The target is a colicin immunity protein from Pseudomonadota, or possibly one domain of it: MSATLLDLAKSFIDGKISAPAFSDIYIDLWRMERDSGAIQNDEPHLSECLSSIFCAADMYCADDEAREEYEFNDVQLKNEILSIIDRCL

The starting design is a 91-residue minibinder: SPREEAEAKLLELAEKVKENPKAAERFKKIALFALENFAPPSVKKLVEEARNNAEEAVKLMAEYVPLEHVEGMIGMMEKLVELLEEAKAKQ

The predicted pose of the binder on its target:
Amino acid sequence: MSATLLDLAKSFIDGKISAPAFSDIYIDLWRMERDSGAIQNDEPHLSECLSSIFCAADMYCADDEAREEYEFNDVQLKNEILSIIDRCL
Amino acid sequence: SPREEAEAKLLELAEKVKENPKAAERFKKIALFALENFAPPSVKKLVEEARNNAEEAVKLMAEYVPLEHVEGMIGMMEKLVELLEEAKAKQ
């Protein structure tokens, strides 16, 4: 289950899914794994990585006109997720 | 101590977002996220009492959230502040 979240993030980094789709799917999947208890089985370092990616996805805004100055666009989201993955691996 | 250092850093970041109400709300949301998902269940009442007080929320976070998650969330909060500072520099 947790490998699925990391694989999803890597697929976004590789350009295989869009930022809006990634953000939407990742947030839903993370909550489902939290609610099922699956997150409790994650090694602490991986658990931190996946929750940081959740926060990054939650800071993303697809709508250029509605985006606040502290929210991510597509490029900023990708860069932040790359940074998170790099420190976790 | 690592907990005291984390608290000091979190309070510093909280102060930097106060002038932007929406960013301050996002900052508080990150602290509450960490508390709701990673703090012991025994502190849920304390978390509810701190719900509308970002300074109190980050103090609870520094005390009760596992340090790995505290460090990760500080990273996210630092990024939020960085984006605010970059936006100010372009004005």

The site on the target combines a helical surface, including Trp30, Ser51, Phe54, Cys55 and Asp58, with a loop running from Glu68 to Phe72. The binder meets it mainly through helices 2 and 5. All structures and effects described here are computed, and none rests on a binding measurement. Mutations are always in the binder, and each design is built from and compared with the incumbent, the best design so far.

The first design combines F38L and L83I. The binder's Phe38 rests against the target's Trp30 and Ser51, and its Leu83 against the target's Tyr70 and Phe72. Predicted affinity is far lower, with no reliable binding mode. Loss of the aromatic ring, branching close to the helix backbone, or both may be responsible.

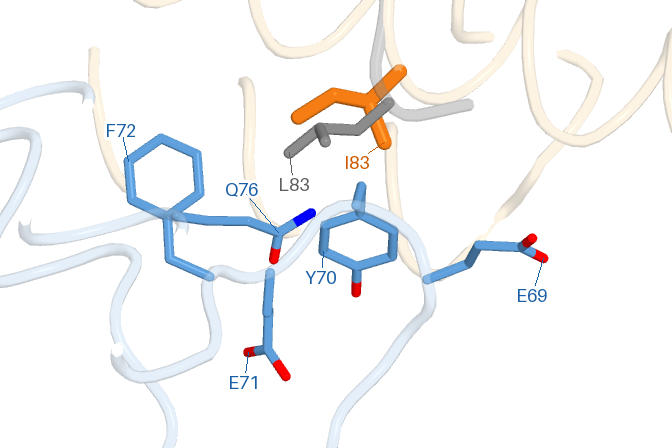
L83I near the target's Tyr70 and Phe72, with the old side chain gray, the new one orange and target residues blue. In every panel, a dashed line is a polar contact in that particular model; some don't hold up in repeat predictions, and the text doesn't count them.

M76I and L83R both alter helix 5, where Met76 touches the target's Cys55, Ala56 and Phe72, and Leu83 meets the loop aromatics. The modelled interaction gets stronger, and both mutations are carried forward. Ile76 contacts the target's Cys55 and Glu80. Arg83 keeps the aromatic contacts and adds hydrogen bonds to the target's Gln76 and the backbone of Glu69 and Glu71. A long side chain with a polar tip plausibly suits this loop, although the two mutations cannot be separated.

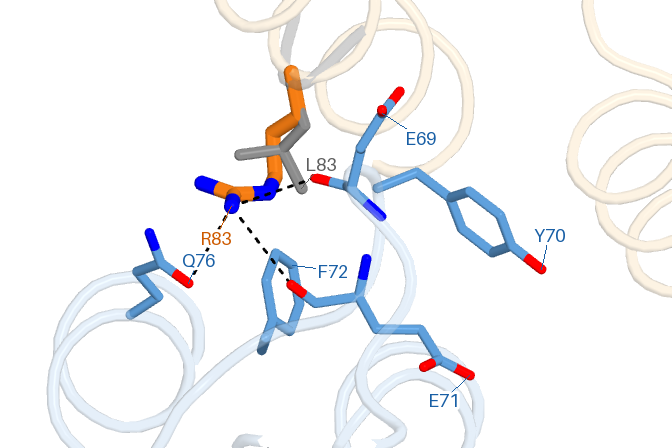
L83R beside target residues Glu69 to Phe72 and Gln76.

R26Y replaces an arginine that forms a salt bridge with the target's Asp58 and lies against Met59 and Tyr70. It comes with E68H, at a glutamate touching the target's Pro44, His45 and Glu48. This design underperforms in silico. Tyr26 still hydrogen-bonds to Asp58 but offers no charge, and His68 reaches only Pro44; either loss could matter.

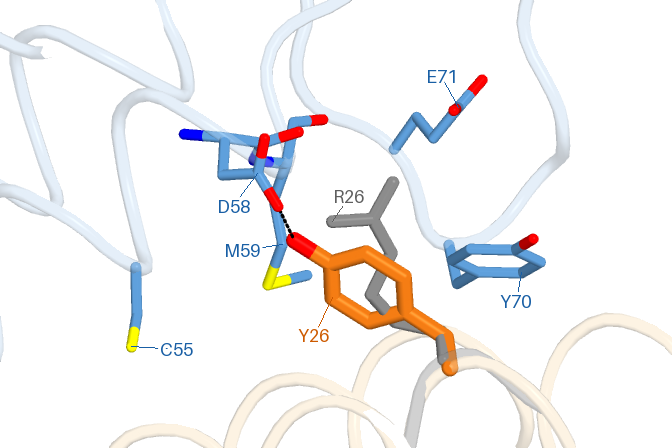
R26Y with the target's Asp58, Met59 and Tyr70.

In N37Q with E68D, the binder's Asn37 starts out touching the target's Trp30 and hydrogen-bonding to Arg34, while its Glu68 hydrogen-bonds to the target's His45. The modelled interaction gets weaker. Both hydrogen bonds disappear, leaving Gln37 on Trp30 and Asp68 on Glu48. The chemical groups are conserved, so side-chain length is the likely issue.

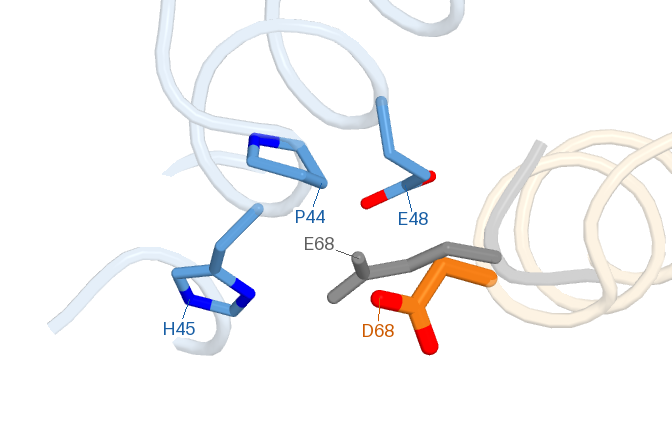
E68D near the target's Pro44, His45 and Glu48.

H69W changes a histidine that hydrogen-bonds to the target's Ser47 and touches Glu48, and R83M changes the arginine bonded to the target loop. Predicted affinity drops sharply, and the binder cannot be placed with confidence. Tryptophan may be too bulky here, and methionine cannot reproduce the arginine's hydrogen bonds.

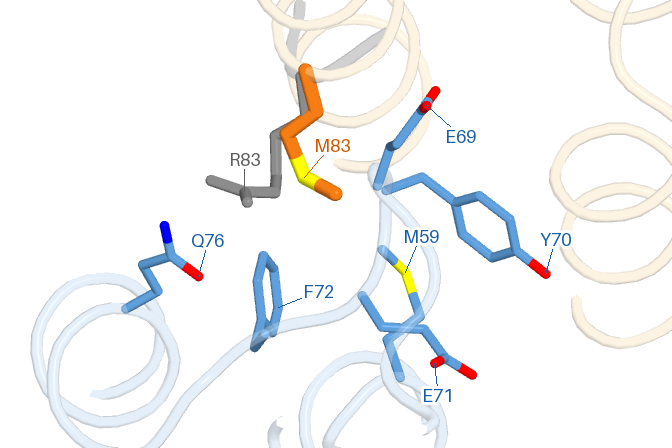
R83M, laid onto the earlier design's pose, beside target residues Glu69 to Phe72.

The pair R26H and F33V acts on helix 2, at the arginine paired with the target's Asp58 and the phenylalanine lying across its Trp30, Ser51, Phe54 and Cys55. The design underperforms badly in silico and yields no dependable complex. Both replacements are shorter, which probably costs the salt bridge and leaves the aromatic patch poorly covered.

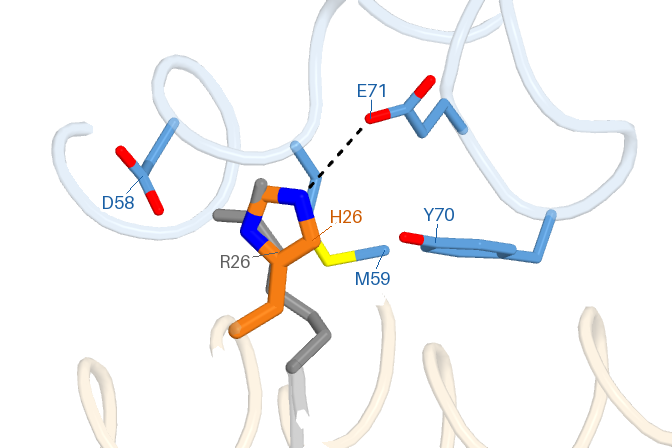
R26H with the target's Asp58, Met59 and Tyr70.

E82K reverses a charge that has no steady target contact, while R83Q replaces the arginine on the target loop. Predicted affinity is higher, making this the incumbent. Gln83 still touches the target's Tyr70 and Phe72 and hydrogen-bonds to Gln76 and the Glu71 backbone, so a positive charge seems unnecessary there. Lys82 makes no steady contact, but the binder's Lys79 gains a salt bridge to the target's Glu80. Which mutation drives the gain is unresolved.

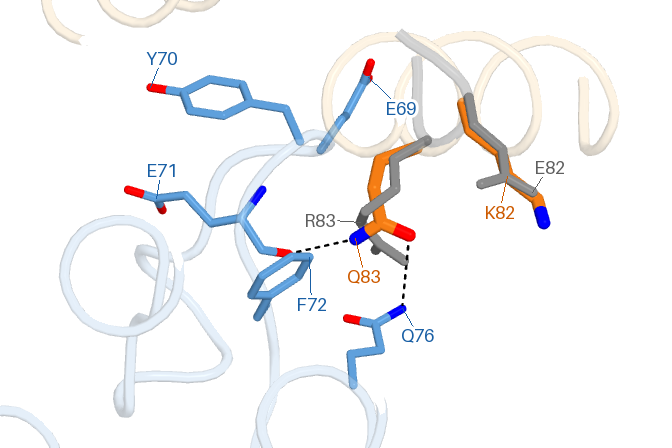
R83Q and E82K near the target's Glu71, Phe72 and Gln76.

F33M and N37D alter neighbouring residues that share the target's Trp30, with Asn37 also bonded to the target's Arg34. The modelled interaction becomes much weaker, and its geometry is uncertain. Aspartate might pair with Arg34 in principle, but any such benefit is outweighed, perhaps because methionine substitutes poorly for a flat ring.

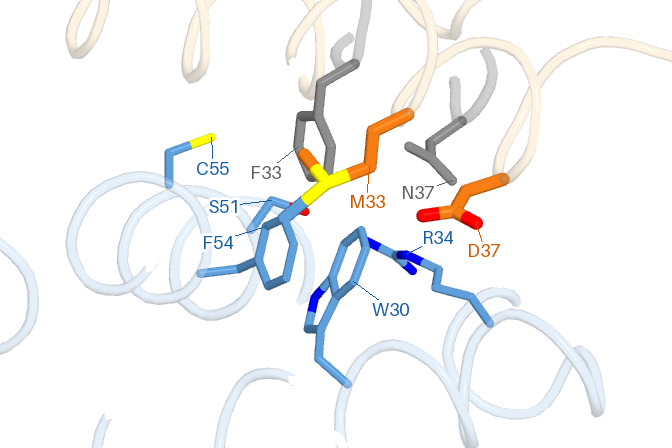
F33M and N37D facing the target's Trp30, Arg34 and Phe54.

K22H is combined with A23K. The binder's Lys22 forms a salt bridge with the target's Glu68, and its Ala23 sits against the target's Tyr70. Predicted affinity is far lower, and no clear binding arrangement emerges. Histidine probably gives up the ion pair, while a lysine at 23 may crowd the tyrosine.

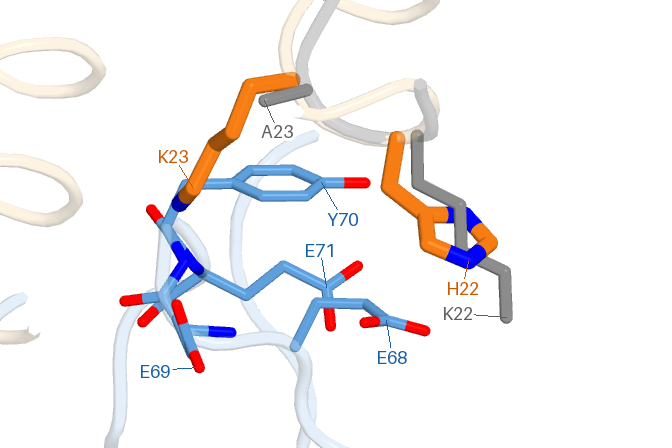
K22H and A23K, laid onto the earlier design's pose, by the target's Glu68 and Tyr70.

A23I and L80W enlarge two binder residues that touch the target's Tyr70, with Leu80 also touching Met59. The result is a large loss of predicted affinity and no trustworthy placement. The space around the tyrosine may be too tight for the added bulk.

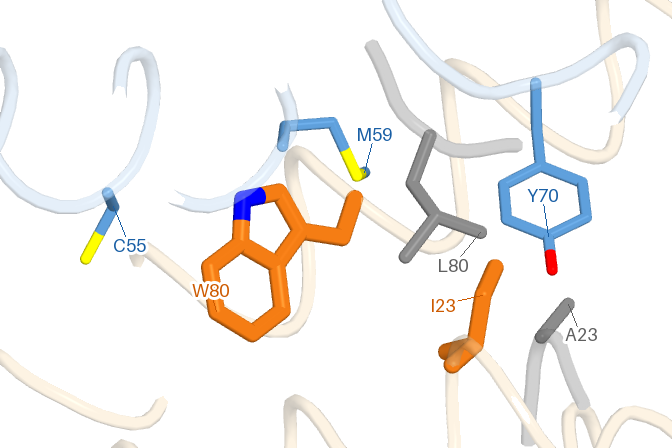
L80W and A23I around the target's Met59 and Tyr70.

F33Y and F38V change the two binder phenylalanines that contact the target's Trp30 and Ser51. In silico, the design underperforms by a wide margin, without a settled binding mode. The hydroxyl at 33 may lack room or a partner, and valine at 38 removes much of the nonpolar surface.

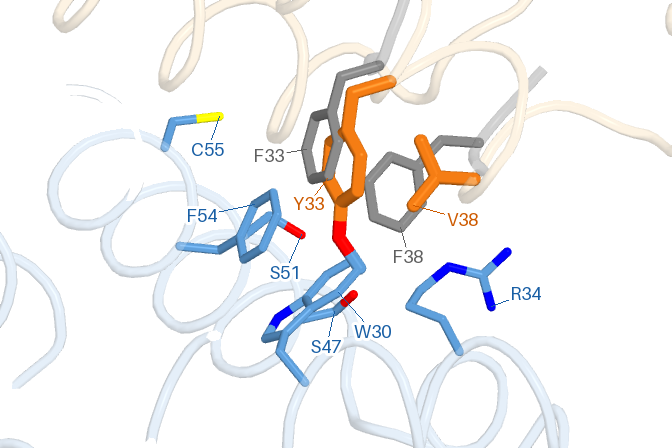
F33Y and F38V near the target's Trp30, Ser51 and Phe54.

A23F is paired with E68D, changing the alanine on the target's Tyr70 and a glutamate that now touches only the target's Glu48. The modelled interaction gets far weaker, and the complex is poorly defined. Asp68 accompanied a milder loss earlier, which casts some suspicion on the large ring at 23, though the background differs.

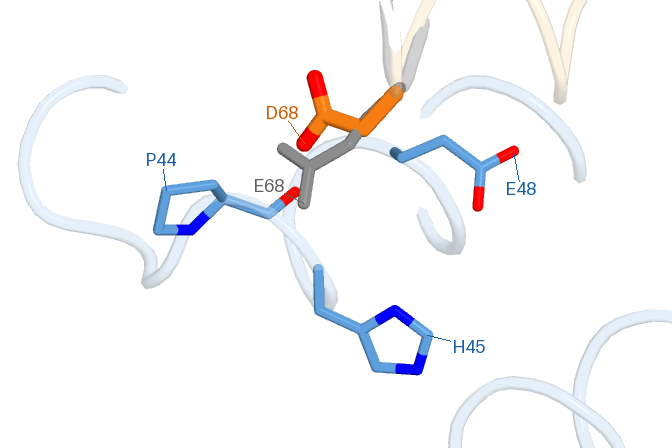
E68D, laid onto the earlier design's pose, near the target's Pro44, His45 and Glu48.

L10A shortens a helix 1 residue with no steady target contact, and E68L replaces the glutamate beside the target's Glu48. This design outperforms the incumbent in silico and takes its place. Leu68 lies against the target's Pro44, His45 and Glu48, plausibly adding nonpolar contact while removing repulsion between two acids. Elsewhere the binder's Lys79 loses its salt bridge. Ala10 stays clear of the target, but an indirect contribution cannot be excluded.

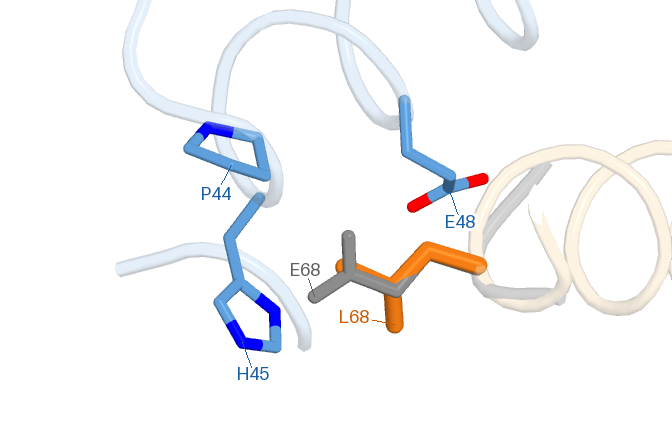
E68L against the target's Pro44, His45 and Glu48.

K29E reverses a lysine paired with the target's Asp58, and I76V trims an isoleucine touching the target's Ser52, Cys55 and Ala56. Predicted affinity is much lower. Glu29 has no steady contact, Val76 loses Ala56, and the binder's Arg26 leaves the target's Met59. Charge repulsion near Asp58 is a likely cause, possibly compounded by looser packing.

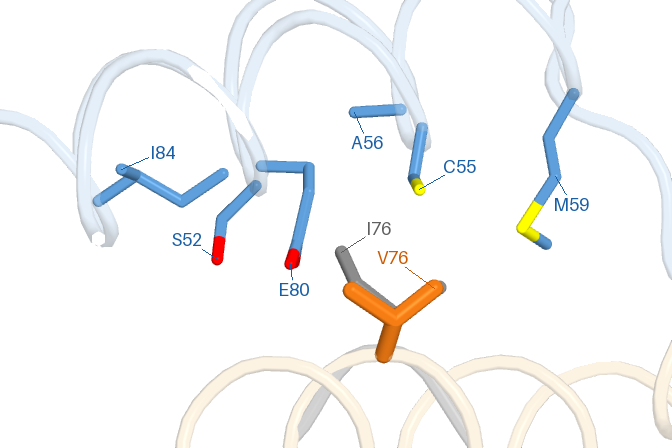
I76V with the target's Ser52, Cys55 and Ala56.

A23G and Q83T shorten two binder residues touching the target's Tyr70, of which Gln83 also hydrogen-bonds to Gln76 and the Glu71 backbone. The modelled interaction gets weaker. Gly23 only grazes the tyrosine, while Thr83 keeps the aromatic contacts but loses the hydrogen bonds, presumably for lack of reach.

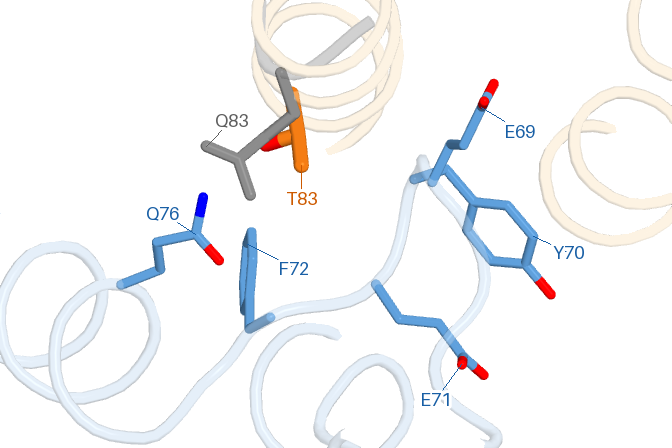
Q83T beside the target's Tyr70, Glu71, Phe72 and Gln76.

K22E and L68E introduce acids in place of the lysine paired with the target's Glu68 and the leucine on its Pro44, His45 and Glu48. Predicted affinity falls steeply, and no credible complex is obtained. Earlier incumbents tolerated glutamate at binder position 68, so the charge reversal at 22, facing an acidic loop, is the stronger suspect.

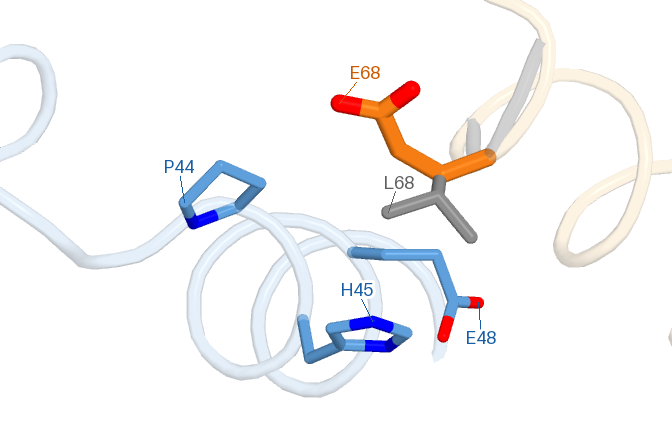
L68E, laid onto the earlier design's pose, near the target's Pro44, His45 and Glu48.

H69K and L84Y change the histidine bonded to the target's Ser47 and a leucine touching its Tyr70. The design underperforms severely in silico, with its position on the target unresolved. The nearby Glu48 of the target might seem to invite a lysine, but histidine's shape may matter more, or the new tyrosine may crowd the loop.

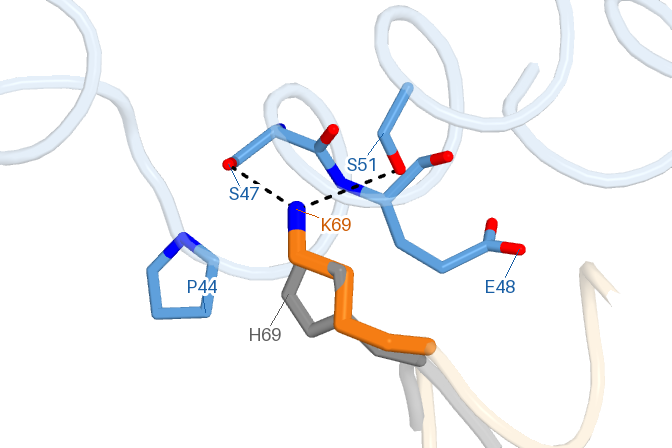
H69K among the target's Ser47, Glu48 and Ser51.

A23F returns with L80R, changing the alanine on the target's Tyr70 and the leucine on its Met59 and Tyr70. The modelled interaction is much weaker. Phe23 touches Tyr70, and Arg80 hydrogen-bonds to the target's Gln76 and loop backbone, while the binder's Ile76 loses the target's Cys55. The added bonds do not explain the result; crowding or the cost of burying a charge may outweigh them.

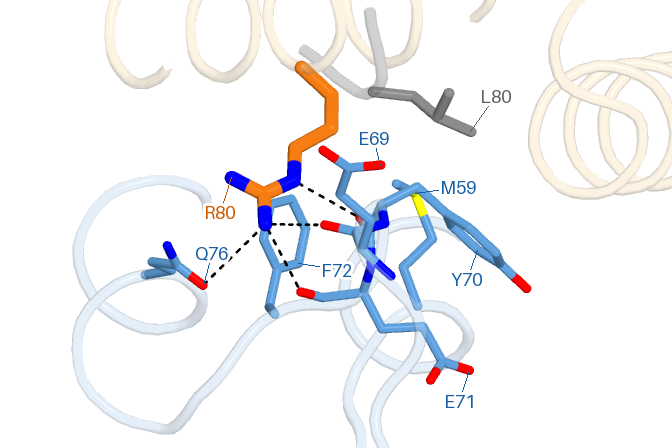
L80R with the target's Met59, Glu69 to Phe72, and Gln76.

R26G removes the side chain paired with the target's Asp58, and L68V shortens the leucine on its Pro44, His45 and Glu48. Predicted affinity is far lower. Gly26 scarcely reaches Met59 and Tyr70, Val68 retains only Glu48, and the binder's Gln83 loses its bond to the target's Gln76. Lost contact at both mutated positions is the likely cause, and glycine may also destabilize the helix.

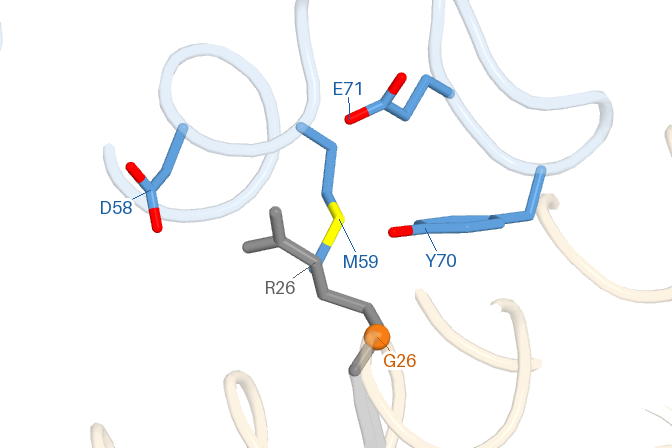
R26G near the target's Asp58, Met59 and Tyr70.

The best design overall is the incumbent established by L10A and E68L, which also carries M76I, E82K and L83Q. It far outperforms the starting design in silico, and its interface is predicted with confidence: SPREEAEAKALELAEKVKENPKAAERFKKIALFALENFAPPSVKKLVEEARNNAEEAVKLMAEYVPLLHVEGMIGIMEKLVKQLEEAKAKQ

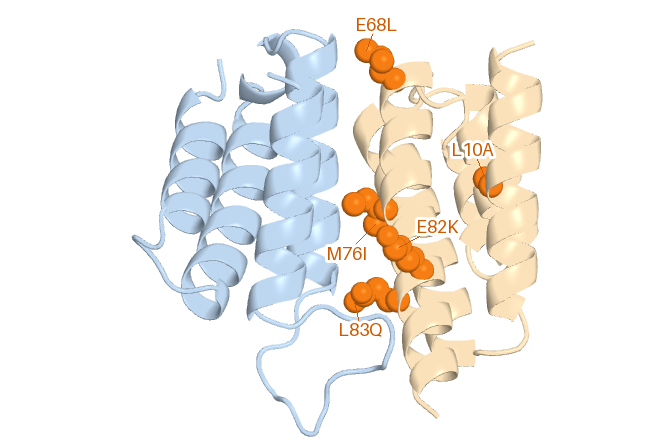
The final complex, with the target pale blue, the binder pale orange and side chains that differ from the start as orange spheres.

Because mutations were made in pairs, the preferences of individual positions remain inferences. On helix 2 of the binder, the predictions favor long positive side chains: Lys22 for the target's Glu68, and Arg26 and Lys29 for its Asp58. They also favor Phe33 and Phe38 over the target's Trp30 and Ser51, with Asn37 reaching its Arg34.

On helix 5, they favor leucine at 68 against the target's Pro44, His45 and Glu48, histidine at 69 for its Ser47, and isoleucine at 76 over its Cys55. Position 83 does best with a side chain long enough to touch the loop aromatics and hydrogen-bond beyond them, as glutamine and arginine do. The target's Tyr70 appears best enclosed by the binder's small Ala23 together with Leu80 and Leu84.

The predictions argue against acids at binder positions 22 and 29, added bulk around the target's Tyr70, replacing either interface phenylalanine, and shortening residues 26, 68 or 83 until they no longer reach their partners.